# Reading a nanobody interface, one mutation at a time

The target, a Terrabacteria group methyltransferase or possibly one domain of it: MNNKVCVDLIVPSVEERYNVFIPVNKKTIEIIFLLNKAINDMTDGNFLISEHLSLINADTGAIYNVDNTFLENKILNGTKLILL

The starting binder, a 120-residue nanobody: QVQLVETGGGLVQAGGSLRLSCAASGNTFPIVLMGWFRQAPGKQRELVAAITKLGGTVYADSVKGRFTISRDNTKGSVYLQMNSLKPEDTAVYYCAAWRFRSPNDFDQYWGRGTQVTVSS

Modelled complex:
């Protein structure tokens, strides 16, 4: 049973792109928080942590509901996401 | 290729307003997202506002209620109405656009920036 999805994460503020495994049963707002912290750590503090960052589907332009899990938002393997 | 040109920056007193414009030219279809980022001296570039091709908007908390992003689909333009400006809003404001040419290709475009200076 696969409880994770592999997504392609684009982070414009630092002009980086990451391939990331995300548990499907966590709320999107929790994932955003974890991503903020991880990217801040990886960039040695060069990424401004913000609780207002959103996830956007890079193909459709849809802004995901942060109160939904990844599963509820129907985010699949290979989905391209923009973290703003 | 997409080219982005910002206009509308300048000097304004605290409490004042400015309207920034960004015109996209070249092959602009399909652009998924357009928006504004800003960078103050010695600070990192941060999101201000973005608008998707579906009309959805995203704002930084620091500007919610004061700034409004909008777009004109017929002109390929995006606008930022900035009200109740504060000295902390002083920065170079950059227009940005994201386009996907294929499932595996992602293009990011930046304007040259326009200076906004808010005096106390």
């Amino acid at each position: 049973m696969n409880n994770k999805v592999c997504v392609d994460l684009i982070v414009p503020s630092v002009e980086e792109r990451y391939n990331v495994f995300i548990p499907v049963n966590k709320k999107t707002i929790e994932i955003i928080f974890l991503l903020n912290k991880a990217i801040n750590d990886m960039t040695d503090g060069n990424f401004l942590i913000s609780e207002h960052l959103s996830l956007i589907n890079a193909d459709t332009g849809a802004i995901y509901n942060v109160d939904n899990t990844f599963l509820e938002n129907k985010i699949l393997n290979g989905t391209k996401l923009i973290l703003l | 290729q997409v080219q982005l040109v910002e206009t509308g920056g300048g000097l304004v007193q605290a409490g004042g307003s400015l309207r920034l414009s960004c015109a996209a030219s070249g092959n602009t279809f399909p652009i998924v997202l357009m928006g504004w980022f800003r960078q103050a001296p010695g600070k990192q570039r941060e999101l201000v506002a973005a608008i998707t091709k579906l009309g959805g908007t995203v704002y930084a908390d620091s500007v919610k209620g004061r700034f409004t992003i909008s777009r004109d689909n017929t002109k390929g333009s995006v606008y930022l109405q900035m009200n109740s400006l504060k000295p902390e809003d002083t920065a170079v404001y950059y227009c940005a656009a994201w386009r996907f040419r294929s499932p595996n290709d992602f293009d990011q475009y930046w304007g040259r920036g326009t200076q906004v200076t808010v005096s106390s």

The target site combines hydrophobic residues (Ile10, Pro12, Ile82, Leu84), charged ones (Glu15, Lys80) and a loop running from Ala58 to Ile63. The nanobody meets it with its framework and all three CDR loops. Numbering is sequential along each chain, without an antibody numbering scheme.

All structures here are computer models, and every effect on binding is a prediction made by scoring them, not a measurement. Each variant mutates the current lead, the best binder so far, and is compared with it. The starting design is the first lead.

## Val58→Ser

Val58, in CDR2, rests against target Ser54. Would a small polar side chain suit that neighbor?

The variant is inferior by the score and is not carried forward. Its position on the target is uncertain, so contacts cannot be read, but the loss of valine's nonpolar surface may matter.

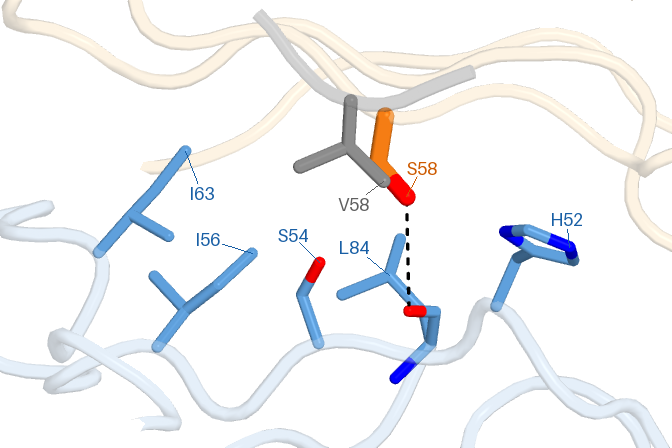
Val58→Ser near target Ser54, Ile56, Ile63 and Leu84, with the old side chain gray, the new one orange and target residues blue. Here and below, any dashes link polar atoms that lie close in one sampled model; some don't hold up in repeat predictions, and the text doesn't count them.

## Leu33→Met

Leu33, in CDR1, lies against target Ile82 and Leu84. What happens with a more flexible, unbranched side chain?

The score is about the same, and leucine stays. Methionine reaches both residues, suggesting that this hydrophobic patch accepts either shape.

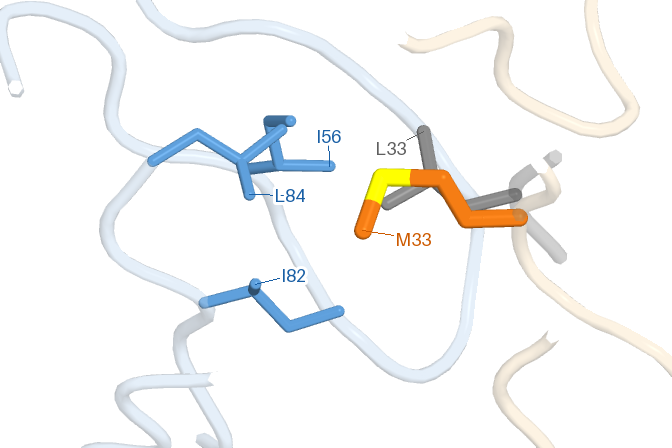
Leu33→Met with target Ile56, Ile82 and Leu84.

## Thr52→Pro

Thr52, in CDR2, hydrogen-bonds to the backbone of target Gly61 and touches both Gly61 and Ile63. How does proline fare here?

By the score it is inferior, and threonine is kept. No reliable binding arrangement emerges. Proline has no hydroxyl and constrains the backbone, either of which could disturb the fit.

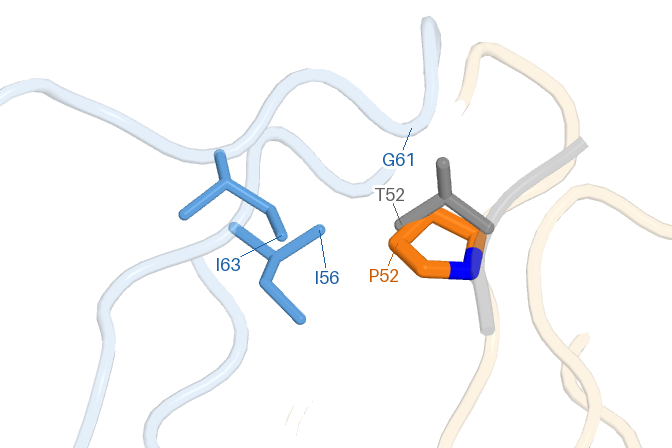
Thr52→Pro with target Ile56, Gly61 and Ile63.

## Gly56→Leu

Gly56, also in CDR2, only grazes target Ile63. What does a hydrophobic side chain do beside that isoleucine?

This variant is inferior by the score and is set aside. The model cannot place it with confidence. Leucine may crowd the interface, or the loop may need backbone angles that glycine adopts most easily.

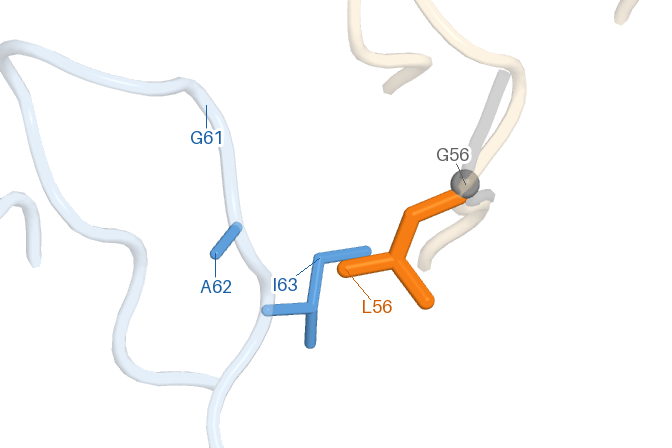
Gly56→Leu, laid onto the earlier design's pose, with target Gly61, Ala62 and Ile63.

## Gly56→Ser

Serine adds much less bulk at the same glycine, next to target Ile63. Does size change the answer?

Serine too is inferior by the score, again without a dependable placement, so glycine remains. Since both a small polar and a larger nonpolar residue fall short, having no side chain may be what counts.

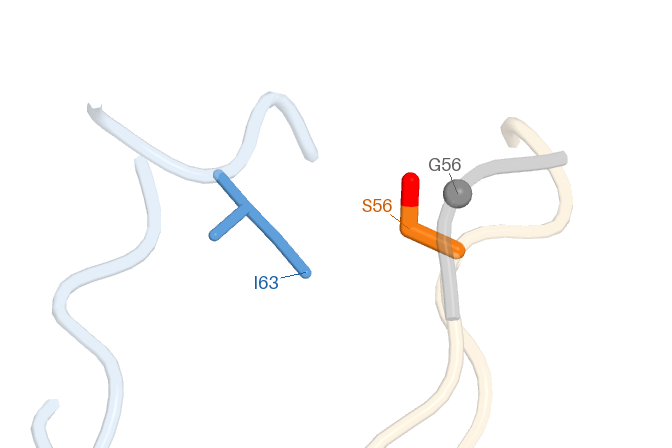
Gly56→Ser beside target Ile63.

## Lys53→Arg

Lys53, in CDR2, hydrogen-bonds to the backbone of target Asp59 and leans on Thr60. Are the two positive residues interchangeable?

The score rates arginine inferior, and the lead keeps lysine. The modelled complex is too uncertain to show why, but keeping the charge is evidently not enough.

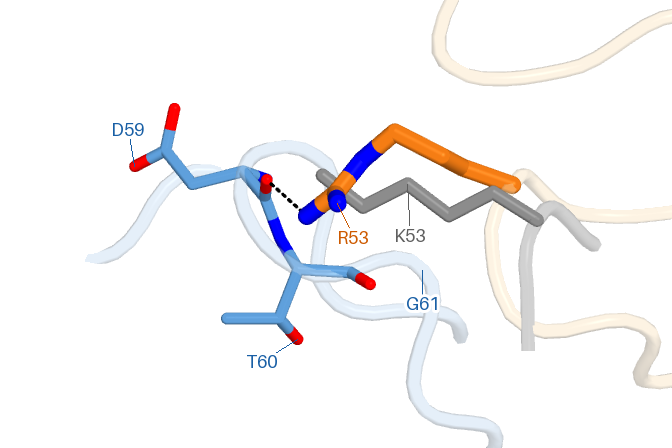
Lys53→Arg with target Asp59, Thr60 and Gly61.

## Trp98→Phe

Trp98, in CDR3, sits against target Pro12. What follows from shrinking its double ring to a single one?

The variant is far superior by the score and becomes the current lead. Phe98 still meets Pro12, and binder Leu54 now touches target Thr60 and Gly61. Binder Pro103 loses its backbone hydrogen bond to target Lys80, while binder Glu46 comes near the like-charged target Glu51. The smaller ring may let the nanobody settle better while preserving a favorable aromatic contact with proline.

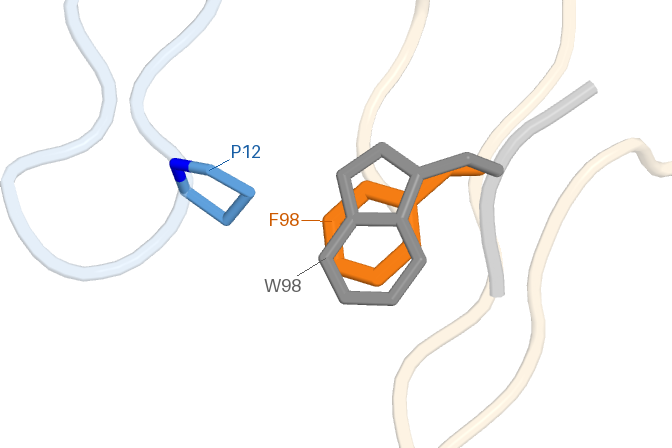
Trp98→Phe against target Pro12.

## Val58→Ile

In the current lead, Val58 contacts target Ser54, Ile63 and Leu84. What difference does one more carbon make?

Very little: the two are level by the score, and valine stays. Isoleucine keeps Ser54 and Ile63 and trades Leu84 for target Ile56. Together with the serine result, this suggests a preference for a branched hydrophobic residue, with some latitude in size.

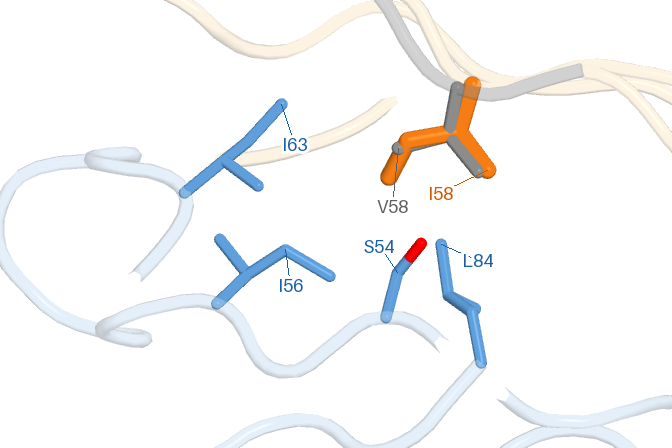
Val58→Ile with target Ser54, Ile56, Ile63 and Leu84.

## Phe100→Thr

Phe100, in CDR3, lies across target Ala58, Asp59 and Lys80. How does a short polar residue compare with the ring?

Threonine is superior by the score and joins Phe98 in the current lead. It hydrogen-bonds to the backbone of target Ala58. Binder Pro103 regains its bond to target Lys80, and binder Phe37 and Phe106 gain contacts with target Ser13 and Ala58 respectively, though binder Asn104 loses a backbone bond to target Arg17. A hydroxyl probably suits this polar edge, and the smaller size may give neighbors room.

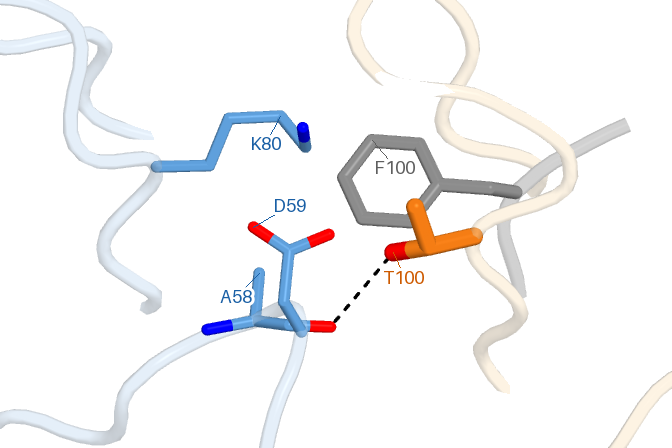
Phe100→Thr with target Ala58, Asp59 and Lys80.

## Ser102→Asp

Ser102, in CDR3, just brushes target Lys80. What does a negative charge do near that lysine?

The score hardly moves, so serine is retained. Aspartate makes the same marginal contact and is apparently too peripheral to form a salt bridge.

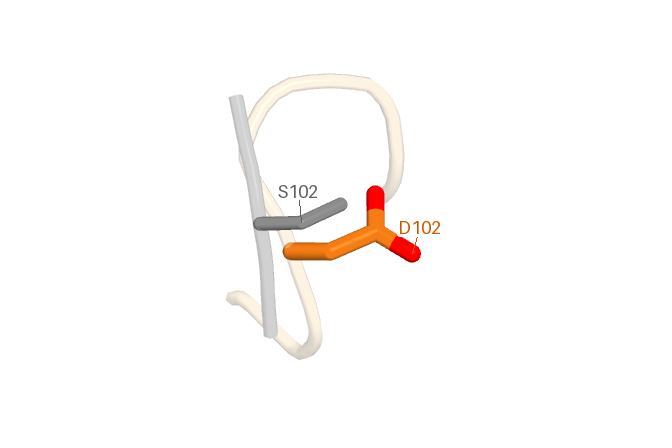
Ser102→Asp, with no target residue close enough to be drawn.

## Val32→Arg

Val32, in CDR1, nestles against target Ala58, next to the acidic Asp59. How does a long, positive side chain fit here?

It is far inferior by the score and is dropped. Arg32 touches Asp59 and hydrogen-bonds to its backbone, but the Ala58 contact goes, as does binder Lys53's bond to Asp59. Other contacts shift too, including those of binder Phe37, which leaves target Pro12 and gains Leu84. Accommodating the bulk seems to cost more than the new bond returns.

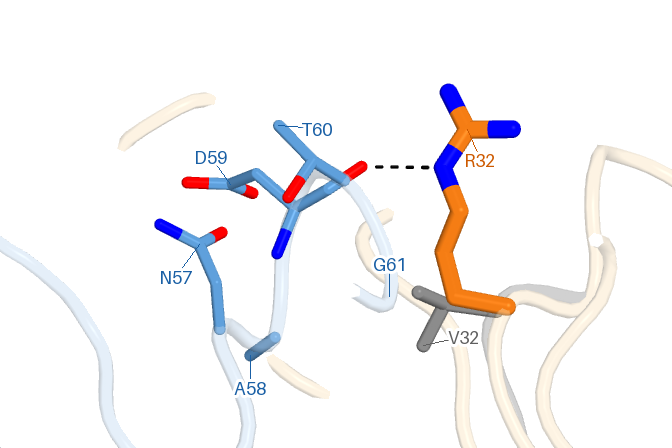
Val32→Arg beside the target stretch from Asn57 to Gly61.

## Val32→Tyr

Tyrosine offers an uncharged ring in place of the same valine on target Ala58. Is the result any different?

Again the score is far inferior, and valine stays. Tyr32 only skims target Ala58 and Asp59. Binder Thr100 and Asp105 gain hydrogen bonds, but Leu33, Phe37 and Thr52 lose their respective links to target Leu84, Ser13 and Gly61. With two large replacements faring so poorly, limited space is the likely cause.

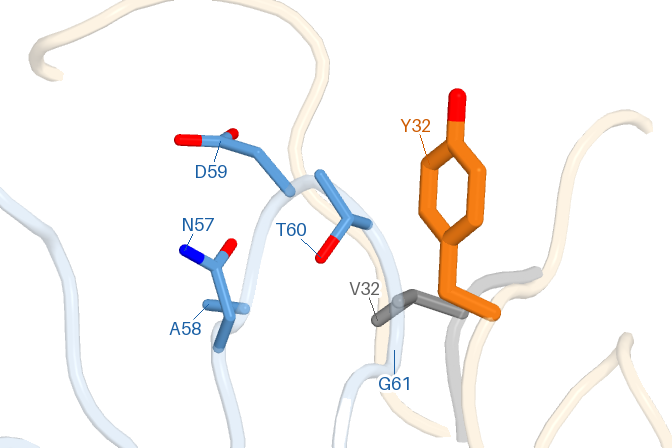
Val32→Tyr beside target Asn57, Ala58, Asp59, Thr60 and Gly61.

## Asp107→Ser

Asp107, in CDR3, has no consistent contact with the target. Does removing its charge matter?

By the score the designs are comparable, and the lead is unchanged. Serine finds no lasting partner either, so this position probably contributes little to the interface.

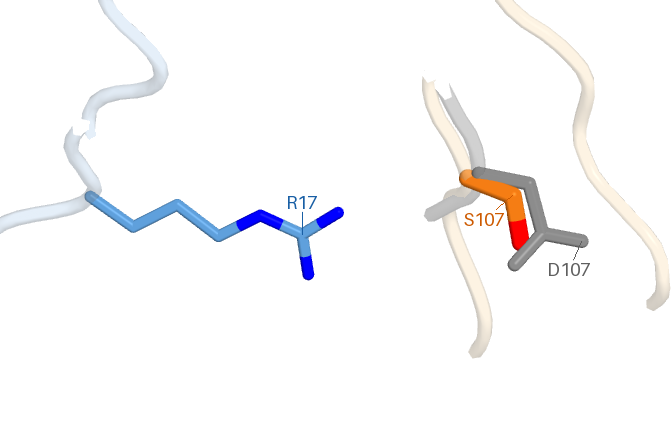
Asp107→Ser near target Arg17.

## Phe106→Tyr

Phe106, in CDR3, covers target Ile10, Ala58 and Ile82. What comes of adding a hydroxyl to its ring?

The variant scores about evenly with the lead and is not adopted. Tyrosine keeps both isoleucines but leaves Ala58. Binder Thr100 also loses its bond to Ala58, and binder Trp110 its contact with target Pro12. The ring's hold on the isoleucines may be the part that matters most.

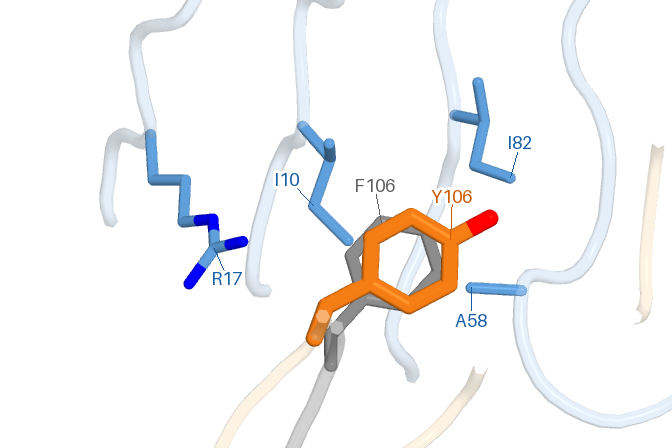
Phe106→Tyr with target Ile10, Arg17, Ala58 and Ile82.

## Thr52→Arg

Thr52 still bonds to the backbone of target Gly61 and touches Ile63. How does a much longer hydrogen-bond donor behave?

Arginine proves far inferior by the score and is discarded. As with proline, the model finds no convincing way to seat the binder. Threonine's combination of compact shape and hydroxyl seems hard to replace against this loop.

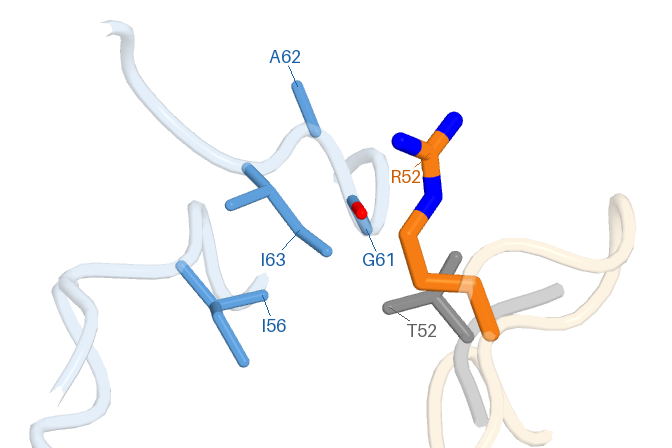
Thr52→Arg with target Ile56, Gly61, Ala62 and Ile63.

## Leu54→Ile

Leu54, in CDR2, lies along target Thr60, Gly61 and Ala62. Does it matter where the side chain branches?

The score shows no real difference, and leucine remains. Isoleucine gives up Thr60 but holds Gly61 and Ala62, which suggests some freedom in aliphatic shape.

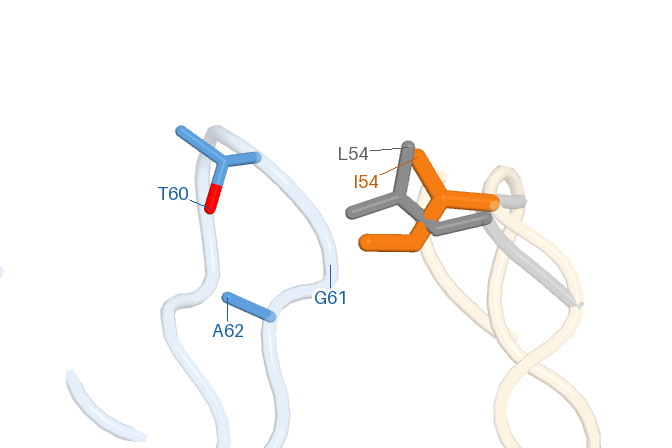
Leu54→Ile with target Thr60, Gly61 and Ala62.

## Leu54→Pro

Proline would shorten and stiffen the same leucine position along target Thr60 to Ala62. How does the interface respond?

This variant ties with the lead by the score and is not kept. Pro54 touches only target Gly61, and binder Lys53 loses its links to target Asp59 and Thr60. New contacts, from binder Val32 to target Thr60 and binder Thr52 to target Ile56, may compensate.

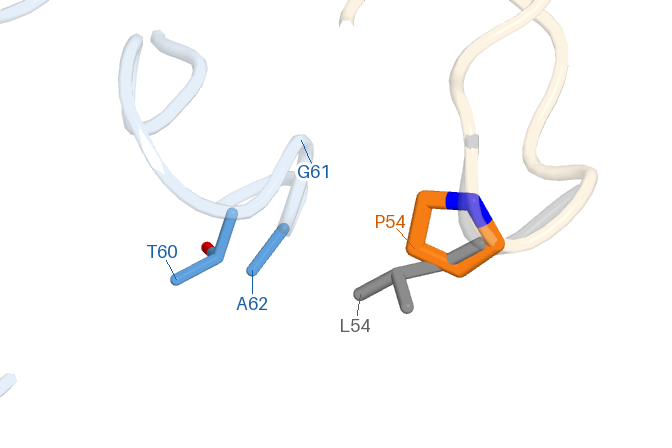
Leu54→Pro with target Thr60, Gly61 and Ala62.

## Lys53→His

In the lead, Lys53 retains its bond to the backbone of target Asp59 and its contact with Thr60. What about a shorter, mostly neutral ring?

The score is roughly unchanged, and lysine stays. His53 makes only glancing contact with target Thr60 and Gly61. Binder Thr52 loses its bond to Gly61 and binder Leu54 loses Gly61 and Ala62, while binder Leu33 gains target Ile56. The contacts do not explain why histidine is tolerated when arginine, in an earlier lead, is not.

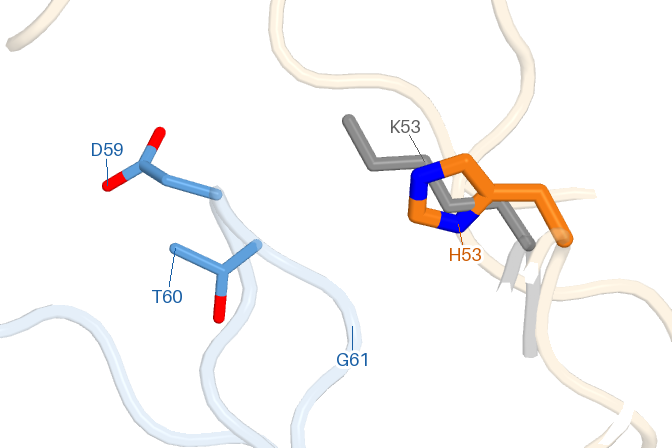
Lys53→His with target Asp59, Thr60 and Gly61.

## Leu54→Phe

Phenylalanine puts an aromatic ring where Leu54 meets target Thr60, Gly61 and Ala62. How does the extra surface play out?

The result is inferior by the score, so leucine is kept. Phe54 scarcely reaches Thr60, and binder Thr52 and Lys53 both lose their bonds to the target backbone, although binder Gln44 gains one to target Leu48. Since isoleucine and proline are tolerated, the ring is probably too bulky to lie along this loop.

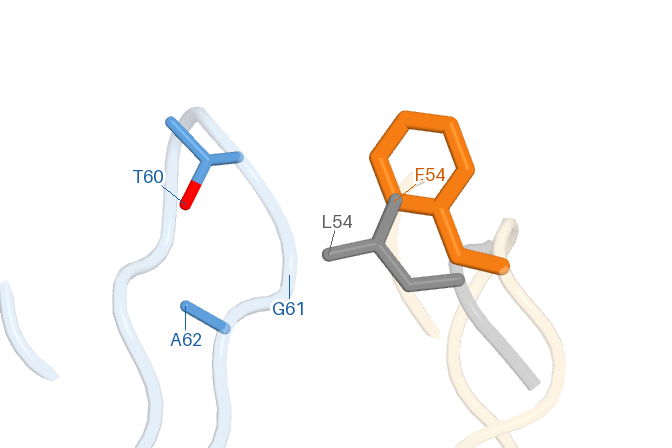
Leu54→Phe with target Thr60, Gly61 and Ala62.

## Trp98→Phe + Phe100→Thr

The best design overall carries these two mutations. It is far superior to the start by the score, and its predicted interface is moderately confident.

Its sequence: QVQLVETGGGLVQAGGSLRLSCAASGNTFPIVLMGWFRQAPGKQRELVAAITKLGGTVYADSVKGRFTISRDNTKGSVYLQMNSLKPEDTAVYYCAAFRTRSPNDFDQYWGRGTQVTVSS

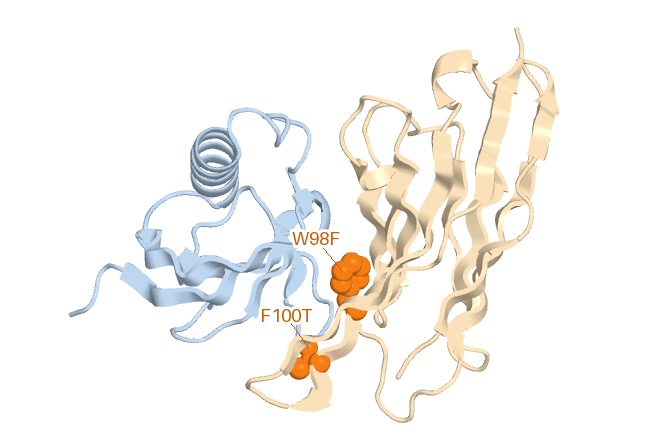
The final complex, with the target pale blue, the binder pale orange and the side chains that differ from the start as orange spheres.

## What this target wants from a binder

The predictions favor nonpolar cover for the target's hydrophobic residues. That means phenylalanine rather than tryptophan at binder position 98 against target Pro12, leucine or methionine at 33 against Ile82 and Leu84, an aromatic ring at 106 over Ile10 and Ile82, and valine or isoleucine at 58 near Ser54.

Along the target loop from Ala58 to Ile63, they favor compact side chains and hydrogen bonds to the backbone. Binder Val32, Thr52 and Thr100 fill those roles, supported by Gly56, lysine or histidine at 53, and leucine, isoleucine or proline at 54. Framework contacts, including the salt bridge from binder Arg45 to target Glu15, complete the modelled interface but are untested by mutation. The changes at binder positions 102 and 107 make little difference.

The predictions disfavor bulk at binder position 32, proline or arginine at 52, arginine at 53, phenylalanine at 54, replacing Gly56, and serine at 58. Here a close fit appears to count for more than a larger side chain or an added charge.